The target was a polyprenyl synthetase from Bacillaceae.

Target sequence: MDTLSLERRLLGKFETTKQDSEWFSEVFNLKSILDTALNRDFLFSNWMNSYQNALNFENEHSKELGVILDLIVHVADILDDFQDGAKEMDGGEQLNEAVFILVFCIHTIQERPLPLKVKEQLQRTVTQNMMSAFVGQQRDLTNVSETTEQYLTMVKEKAGTFFKLATDMLLTVATEPVDKALWNEASTLSTNLGIYNQMLNDVDDFLTLGEDIRNRRHSLPVLFSLGDPNLLVTKYYQGQLTYDDLKENEDRVHQEIQRSGVLSYCQYYLLYYEKQCLRMIENSIFLKNKSQLYPFIKRRK

Starting minibinder sequence: MEEIKKFMDKFIEKLADLAVKLGLPPDSEDSQAKIMKEAIEALFGKNPDEAKVKKILKYAKEELGFSDEEFEKVLKELFG

A model of the two together, with the target as the first chain:
């Protein structure tokens, strides 16, 4: 689909509602907010769209739901930046705008020309998945994950839920009753993909000594590394080194990573989730066009 | 050293394949011993040399963080 054509259609859908004529448009520029959100990676709305295509579904509401999903993700990103202390996200105005967008997303579901029971189910799935994301984020911010099992619970809640939300929204608006087995398959595959995607990002942050390391977060490679008190990363997490000390010794850190087994440990989990997702796609009796989904599982290069 | 790395890459790949095939999540303690036993048999056959297996399990324990209990479970299941 042509990117410009897709953006024009999405903006047209929002512009034909009362948002531009609403009283809050005096202080919230919805067009600017949408433009900012639409300049982001469309990972989750693309997952929704590709899953729809893989099922050979037709539904006129899925594109608008994708925009709502993209706005929800945009809010999550803004909040994450504040919580990680990113300096470019300073300001009460940006925080207030993020909270407004979240409430606006929940409110606009009632404005969809959908049966009441479908709108009720949509609101339940959106709010439940968002609550899961907040619980997972809280576990991450408070470093309560001390085992691999706890890390996986946190990542499932924090990140798995967004891929799950994409397919939950899609299936909720289906024009035909959805087989429970299809629903469970989509939910499980989407959750596993979310764990996989987040784990890739966590390993990349570890290898680049990024923001998660600076904030001393408990990611999978970190939890493995903490078992060895001789690693510079471990000494940093124990308060014996500053982040600047760690960065000044980056060459030694990379040598230690190569020798420590941490990459092998993470590769085992990454391969498991990759292969599990591929197996679920290959074995599906519901997916009519499986080629639509493979690019999401083999995104790492 | 490179030969050990190549083997560990194959071993890790086999561990992941078996975890998926057997429906055993990698974070389960009981699953890890079973998956590791199956991977060793796939790579070395059903009557593997005990000394060679112990050497490989030692590296896997250090690389993959398996406990002493899991290491002993695998040895017991393979050799009695």
């Amino acid at each position: 689909m042509d990117t410009l054509s897709l953006e024009r259609r999405l903006l047209g859908k929002f512009e034909t509602t009362k948002q531009d004529s609403e009283w809050f448009s005096e202080v919230f520029n919805l067009k600017s907010i949408l433009d900012t959100a639409l300049n982001r990676d469309f990972l989750f709305s693309n997952w929704m769209n590709s899953y729809q295509n893989a099922l050979n579904f037709e539904n006129e509401h899925s594109k608008e739901l994708g925009v709502i999903l993209d706005l929800i993700v945009h809010v999550a990103d803004i909040l994450d930046d504040f919580q990680d202390g990113a300096k470019e996200m300073d300001g009460g105005e940006q925080l207030n705008e993020a909270v407004f967008i979240l409430v606006f997303c929940i409110h606009t579901i009632q404005e969809r020309p959908l049966p009441l029971k479908v709108k009720e189910q949509l609101q339940r799935t959106v709010t439940q998945n968002m609550m899961s994301a907040f619980v997972g984020q809280q576990r991450d911010l408070t470093n309560v994950s001390e085992t691999t099992e706890q890390y996986l619970t946190m990542v499932k809640e924090k990140a798995g839920t967004f891929f799950k939300l994409a397919t939950d929204m899609l299936l909720t608006v289906a024009t035909e009753p959805v087989d429970k087995a299809l629903w469970n398959e989509a939910s499980t595959l989407s959750t596993n993909l979310g764990i996989y995607n987040q784990m890739l990002n966590d390993v990349d942050d570890f290898l680049t000594l990024g923001e998660d390391i600076r904030n001393r977060r408990h990611s999978l490679p970190v939890l493995f590394s903490l078992g060895d008190p001789n690693l510079l990363v471990t000494k940093y997490y124990q308060g014996q080194l500053t982040y600047d000390d760690l960065k000044e010794n980056e060459d030694r850190v990379h040598q230690e990573i190569q020798r420590s087994g941490v990459l092998s440990y993470c590769q085992y989990y990454l391969l498991y989730y990759e292969k599990q997702c591929l197996r679920m796609i290959e074995n599906s009796i519901f997916l009519k066009n499986k080629s639509q989904l493979y690019p999401f599982i083999k995104r790492r290069k | 050293m490179e030969e050990i790395k190549k083997f560990m890459d194959k071993f890790i790949e086999k561990l992941a394949d078996l975890a998926v095939k057997l429906g055993l999540p990698p974070d389960s303690e009981d699953s890890q011993a079973k998956i590791m036993k199956e991977a060793i048999e796939a790579l070395f056959g059903k009557n593997p040399d005990e000394a060679k297996v112990k050497k490989i399990l030692k590296y896997a324990k250090e690389e993959l963080g398996f406990s002493d209990e899991e290491f002993e479970k695998v040895l017991k299941e393979l050799f009695g």

Every structure and every verdict on binding here was predicted by computation rather than measured.

For the first step, Val20Phe, the call was that predicted binding went sharply down against the parent, the starting design. Val20 sat on the binder's first helix and nestled among the target's Tyr272, Lys275, Gln276 and Arg279, where an aromatic ring and the aliphatic stems of long polar side chains could cradle a small hydrophobic group. With phenylalanine there, the binder could no longer be placed reliably. The ring was probably too bulky for the space, and the mutation was dropped.

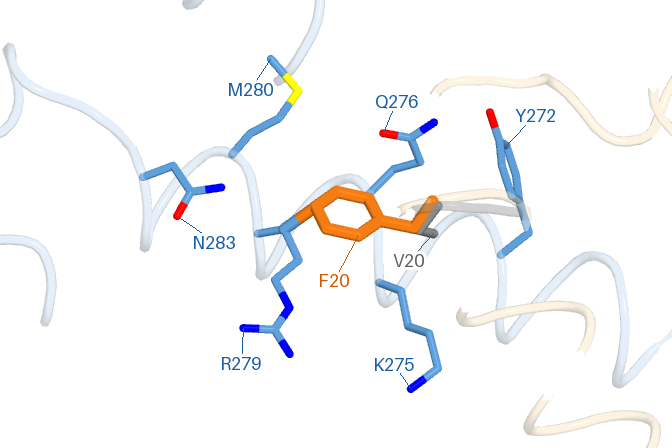
Val20Phe, with the old side chain in gray, the new one in orange, and target residues including Tyr272, Lys275, Gln276 and Arg279 in blue. Throughout, dashed lines are the polar contacts of just the one model drawn; some don't hold up in repeat predictions, and the text doesn't count them.

The binder was next altered by Val20Asp, and its modelled grip was thereby greatly loosened. An acid might have been expected to pair with the target's Lys275 or Arg279, but no dependable binding mode emerged. Valine had made packing contacts with those residues, so a short carboxylate likely gave up nonpolar surface and paid to shed its water without reaching the charged tips.

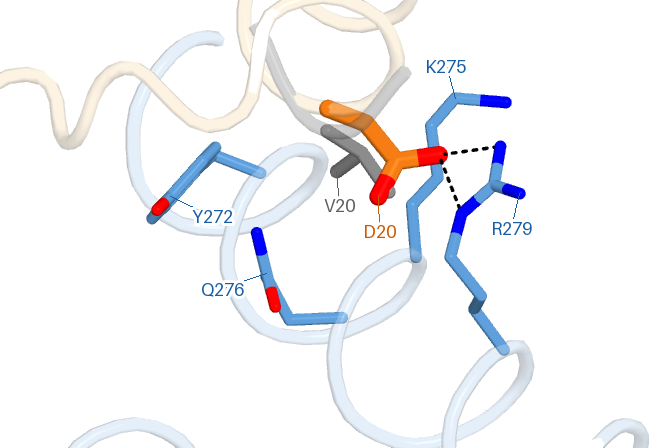
Val20Asp beside the target's Tyr272, Lys275, Gln276 and Arg279.

Put simply, Pro25Ser was predicted to make the binder stick less tightly. Pro25, in the loop after the first helix, only grazed the target's Tyr272, and serine made no lasting contact at all. So marginal a contact hardly explained the loss. Proline restricts the backbone, however, and it may have held the loop in a shape that presented the binder's Pro26 and Asp27 to the target.

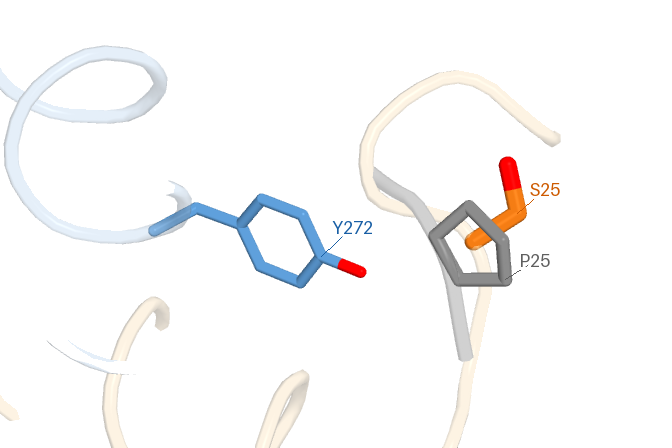
Pro25Ser, shown with the target's Tyr272.

With Val20Ile in place, computed binding was weaker than for the parent, though the loss was less severe than with phenylalanine or aspartate. Isoleucine keeps valine's branching and hydrophobicity and adds only one carbon. Even so, the fit against the target's Tyr272, Lys275, Gln276 and Arg279 gave way to an uncertain placement, which suggested that this niche had very little room to spare.

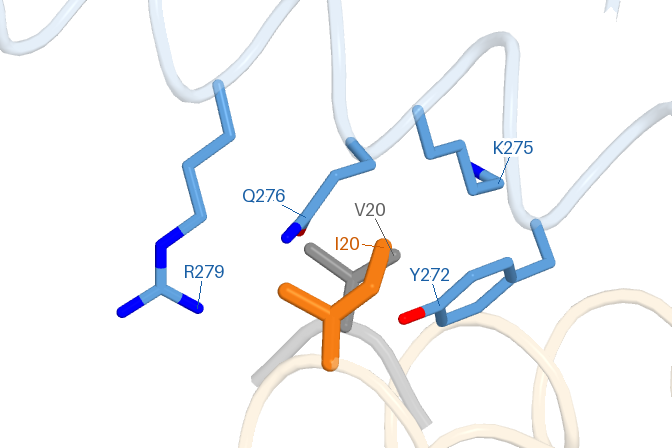
Val20Ile among the target's Tyr272, Lys275, Gln276 and Arg279.

If tested, Leu15Tyr was expected to come out behind the parent. Leu15, on the binder's first helix, leaned on the target's Tyr268, and the new tyrosine did likewise. The differences lay elsewhere: binder Asp27 lost touch with target Leu152, and binder Leu64 left target Ser264 while binder Glu63 came to rest against it. The larger, more polar ring seemed to have nudged the interface without finding a new partner of its own.

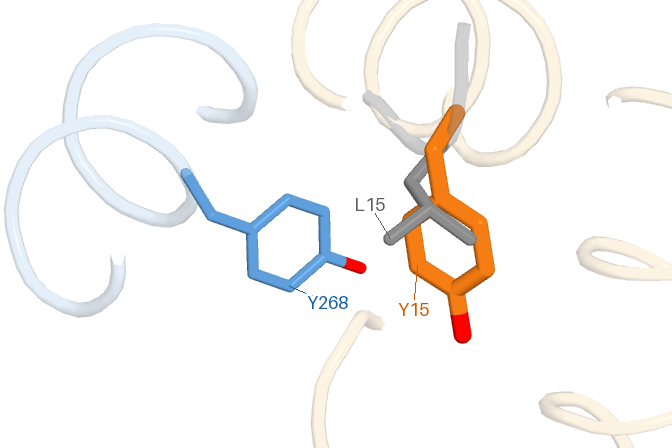
Leu15Tyr next to the target's Tyr268.

The Val20Glu variant lost a great deal of predicted affinity. Glutamate reaches farther than aspartate, which in principle improved its chances of a salt bridge with the target's Lys275 or Arg279. Yet valine's snug packing was again replaced by no trustworthy arrangement. Taken together, the two acids implied that this spot behaved as a small nonpolar socket despite the positive charges around it.

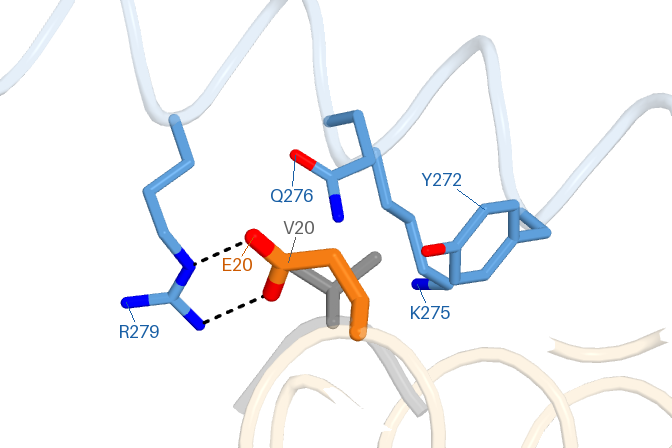
Val20Glu with the target's Tyr272, Lys275, Gln276 and Arg279.

The call for Pro26Phe was that computed binding fell steeply. From the binder's loop, Pro26 lay against the target's Tyr268, Tyr269 and Tyr272, the kind of aromatic surface on which a compact proline ring stacks well. The phenylalanine version found no convincing seat. It may have crowded the tyrosines, relaxed the loop, or both.

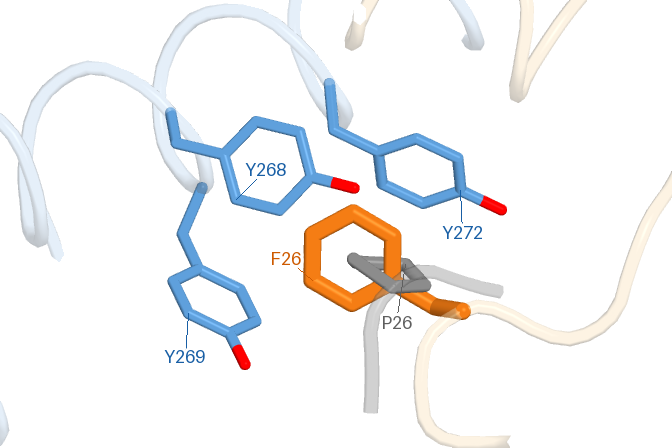
Pro26Phe by the target's Tyr268, Tyr269 and Tyr272.

Altering the binder by Val20Met loosened its predicted hold considerably. Methionine is hydrophobic and flexible, but where valine had tucked between the target's Tyr272, Lys275, Gln276 and Arg279, it left the complex poorly defined. Every replacement tried here had been larger than valine, charged, or both, so the simplest reading was that the site needed compactness as well as nonpolar character.

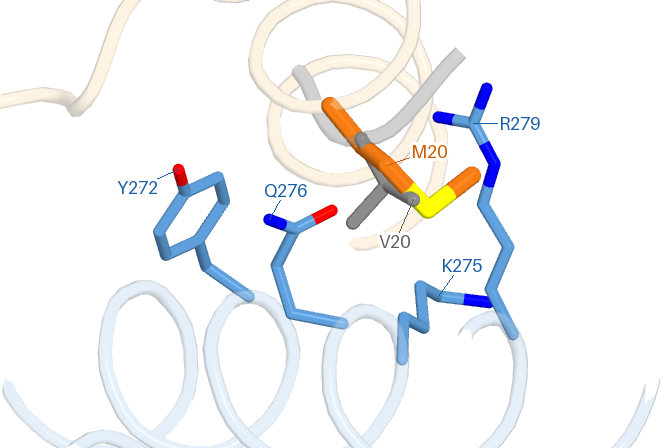
Val20Met and the surrounding target residues Tyr272, Lys275, Gln276 and Arg279.

In plain terms, Glu63Lys made the modelled binder cling less tightly. Glu63, on the third helix, had rested on the target's Gly261 and hydrogen-bonded to its Ser264. Lysine kept the Gly261 contact but bonded instead to the backbone of target Arg259. That was apparently a poor trade, perhaps because pinning down a long, mobile side chain cost more than the new bond returned.

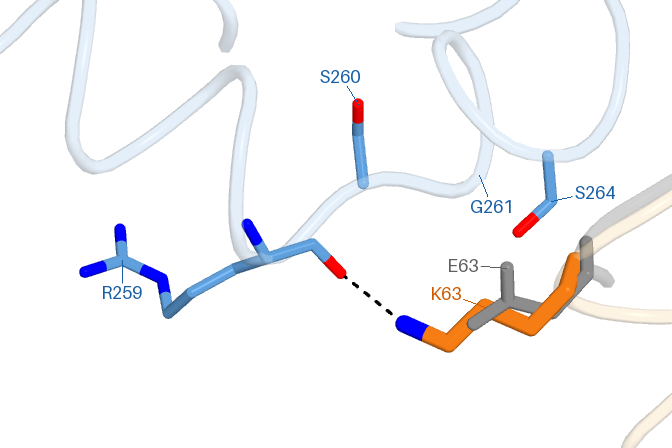
Glu63Lys near the target's Arg259, Ser260, Gly261 and Ser264.

With Asp17Tyr in place, predicted binding was weaker than for the parent, still the starting design. Asp17, on the first helix, had packed against the target's Lys275 and formed a salt bridge with it. Tyrosine instead met the target's Phe224 and Tyr265, on a different patch, and binder Glu13 also stopped packing against Lys275. The new aromatic contacts presumably did not repay the loss of a charge pair that helped keep the helix in register.

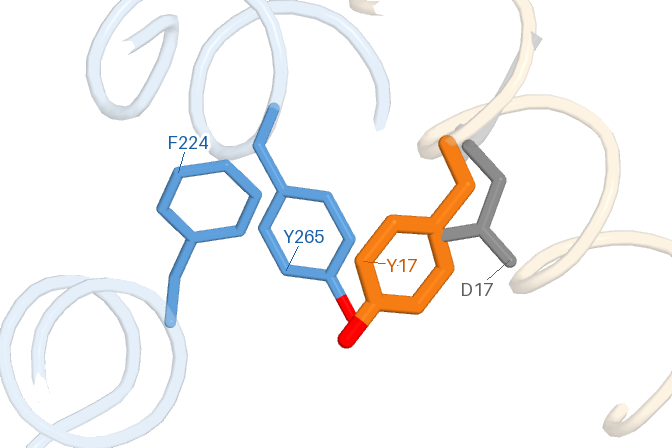
Asp17Tyr with the target's Phe224 and Tyr265, the old binder superposed on the new pose.

If tested, Phe71Val was expected to come out far ahead of the parent. Position 71 lay on the binder's fourth helix, and neither side chain stayed in contact with the target, but the binder as a whole shifted. The backbone of its Leu24 gained a hydrogen bond to target Tyr272, its Pro26 exchanged target Tyr268 for Tyr273, and its Gln32 settled on Tyr268. Meanwhile target Ser264 lost both the hydrogen bond from binder Glu63 and the packing from binder Leu64. The effect was evidently indirect: a smaller side chain may have let the helices repack and bring the loop and second helix more squarely onto the tyrosines. This variant became the parent.

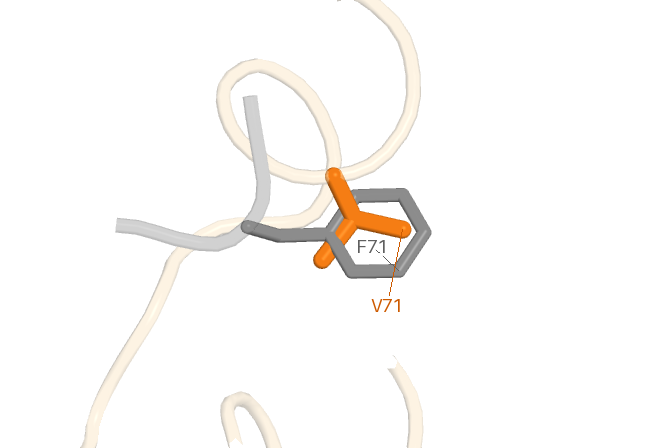
Phe71Val, with the old binder superposed on the new pose and no target residue near enough to draw.

The Leu43Phe variant of that new parent lost much of its computed affinity. Position 43, on the second helix, had no persistent contact with the target before or after, yet the binder moved again. Its Leu24 lost the hydrogen bond to target Tyr272 and its Pro26 left target Tyr273, undoing gains from the previous step, while its Ala16 came away from target Tyr268. A hydrogen bond from binder Gln32 to Tyr268 and the return of binder Leu64 to target Ser264 did not compensate. Added bulk probably distorted the packing of the helices, and the mutation was not kept.

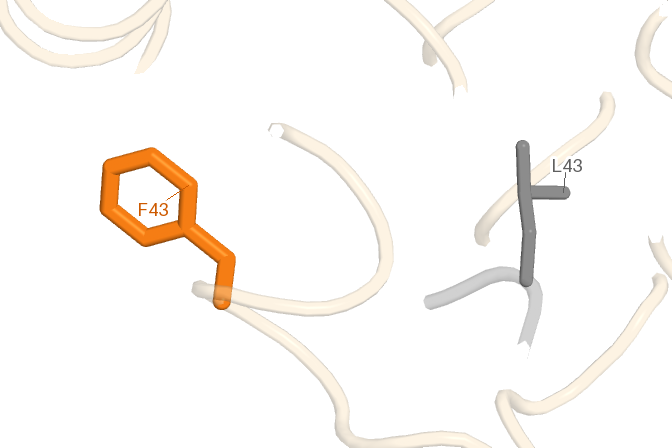
Leu43Phe, with the old binder overlaid on the new pose and no target residue within drawing range.

For Phe11Met, the call was that predicted binding stayed essentially flat. Although position 11 belonged to the binder's first helix, neither phenylalanine nor methionine engaged the target steadily, and no contacts changed elsewhere. One sizeable hydrophobic residue seemed able to stand in for the other. With nothing gained, the parent kept Phe11.

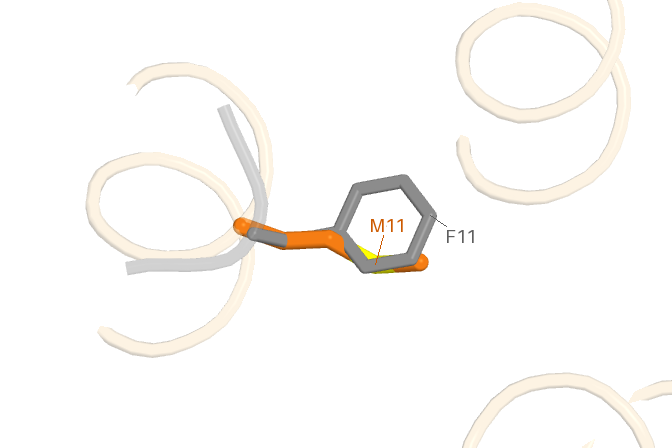
Phe11Met, with no target residue close enough to show.

The binder was then altered by Asp27Pro, which loosened its modelled grip. Asp27, in the loop, had touched the target's Glu149 and Leu152, bringing like charges close together. Proline removed that apparent repulsion and lay against the target's Tyr268, Tyr269 and Tyr272 instead. Binder Ile12 also picked up target Leu271, but binder Gln32 lost Tyr268. These contacts did not clearly explain the decline. Possibly a third consecutive proline constrained the loop unfavorably, or the polar side chain was worth more than its repulsion cost. The aspartate stayed.

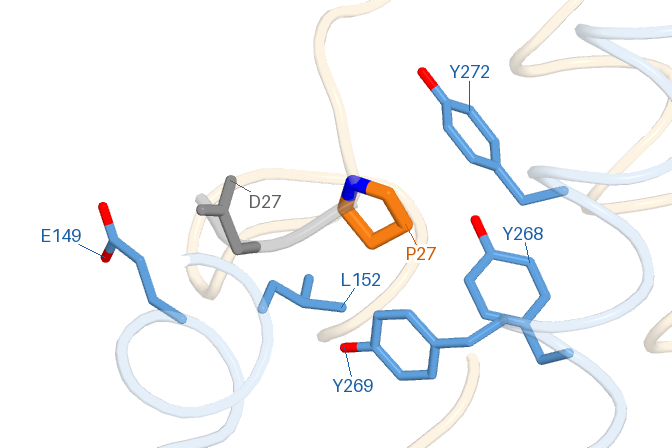
Asp27Pro with the target's Glu149, Leu152, Tyr268, Tyr269 and Tyr272.

Put simply, Ala51Glu was predicted to make the binder stick more tightly, and it was carried forward. Position 51, on the third helix, made no sustained contact with the target as either residue. The one new interaction was remote, a hydrogen bond from binder Asp27 to the backbone of target Glu149. A glutamate may have steadied its helix or altered the binder's surface charge, but the contacts did not reveal how the effect reached the loop.

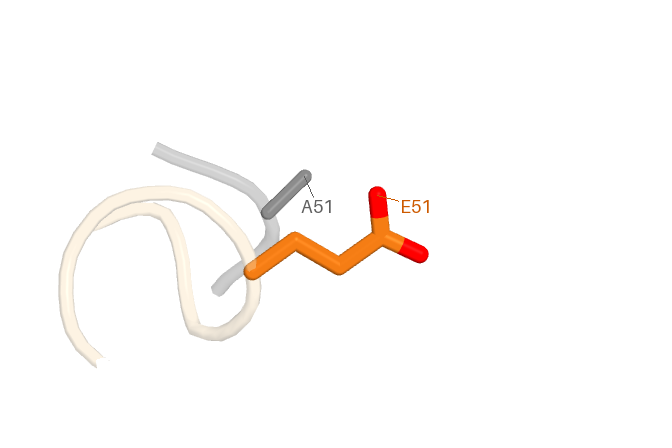
Ala51Glu, with no target residue near enough to appear.

The best design overall was therefore Phe71Val + Ala51Glu, predicted to bind far better than the starting design and with a confidently modelled interface.

Final sequence: MEEIKKFMDKFIEKLADLAVKLGLPPDSEDSQAKIMKEAIEALFGKNPDEEKVKKILKYAKEELGFSDEEVEKVLKELFG

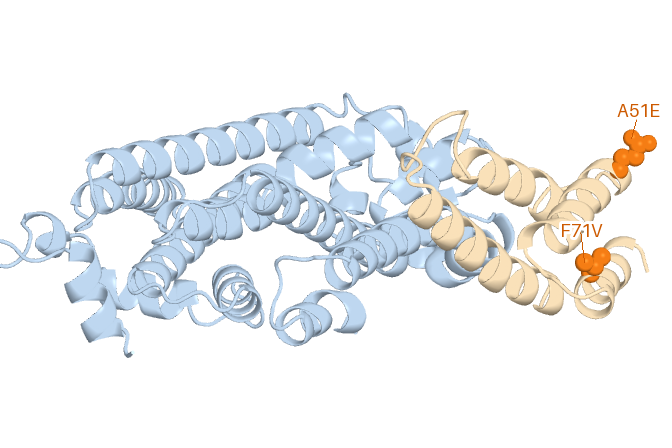
The whole final complex, with the target in pale blue, the binder in pale orange, and the side chains from Phe71Val + Ala51Glu as orange spheres.

What the predictions favored was a binder fitted closely around the target's tyrosine-rich helix. On the binder's first helix, that meant aliphatic Ile12 and Leu15 against target Tyr268, small Ala16 and Ala19 against Tyr268 and Tyr272 respectively, and acidic Glu13 and Asp17 paired with target Lys275. Position 20 called for compact, nonpolar valine, which outperformed every replacement tried.

In the binder's loop, the predictions favored proline at 25 and 26, the latter lying on the target's Leu152, Tyr272 and Tyr273. They also favored a Leu24 backbone within bonding reach of Tyr272, and a polar Asp27 bonded to target Tyr269 and the backbone of target Glu149. The second helix completed the final interface, with Gln32, Ala33, Met36 and Lys37 covering the target's Tyr265, Tyr268 and Tyr269, and hydrophobic Ile40 and Phe44 reaching target Phe224 and Gly261 respectively. Binder Met1 and Lys5 met target Arg259 and Gln258, though neither they nor those second-helix contacts were probed by mutation.

The predictions disfavored extra bulk at binder positions 15, 20, 26 and 43, an acid at 20, serine at 25, proline at 27 and tyrosine at 17, along with lysine at 63 in the starting pose. Both gains came from positions away from the contact surface, so the favored course was to preserve the side chains that touched the target and adjust the scaffold that presented them.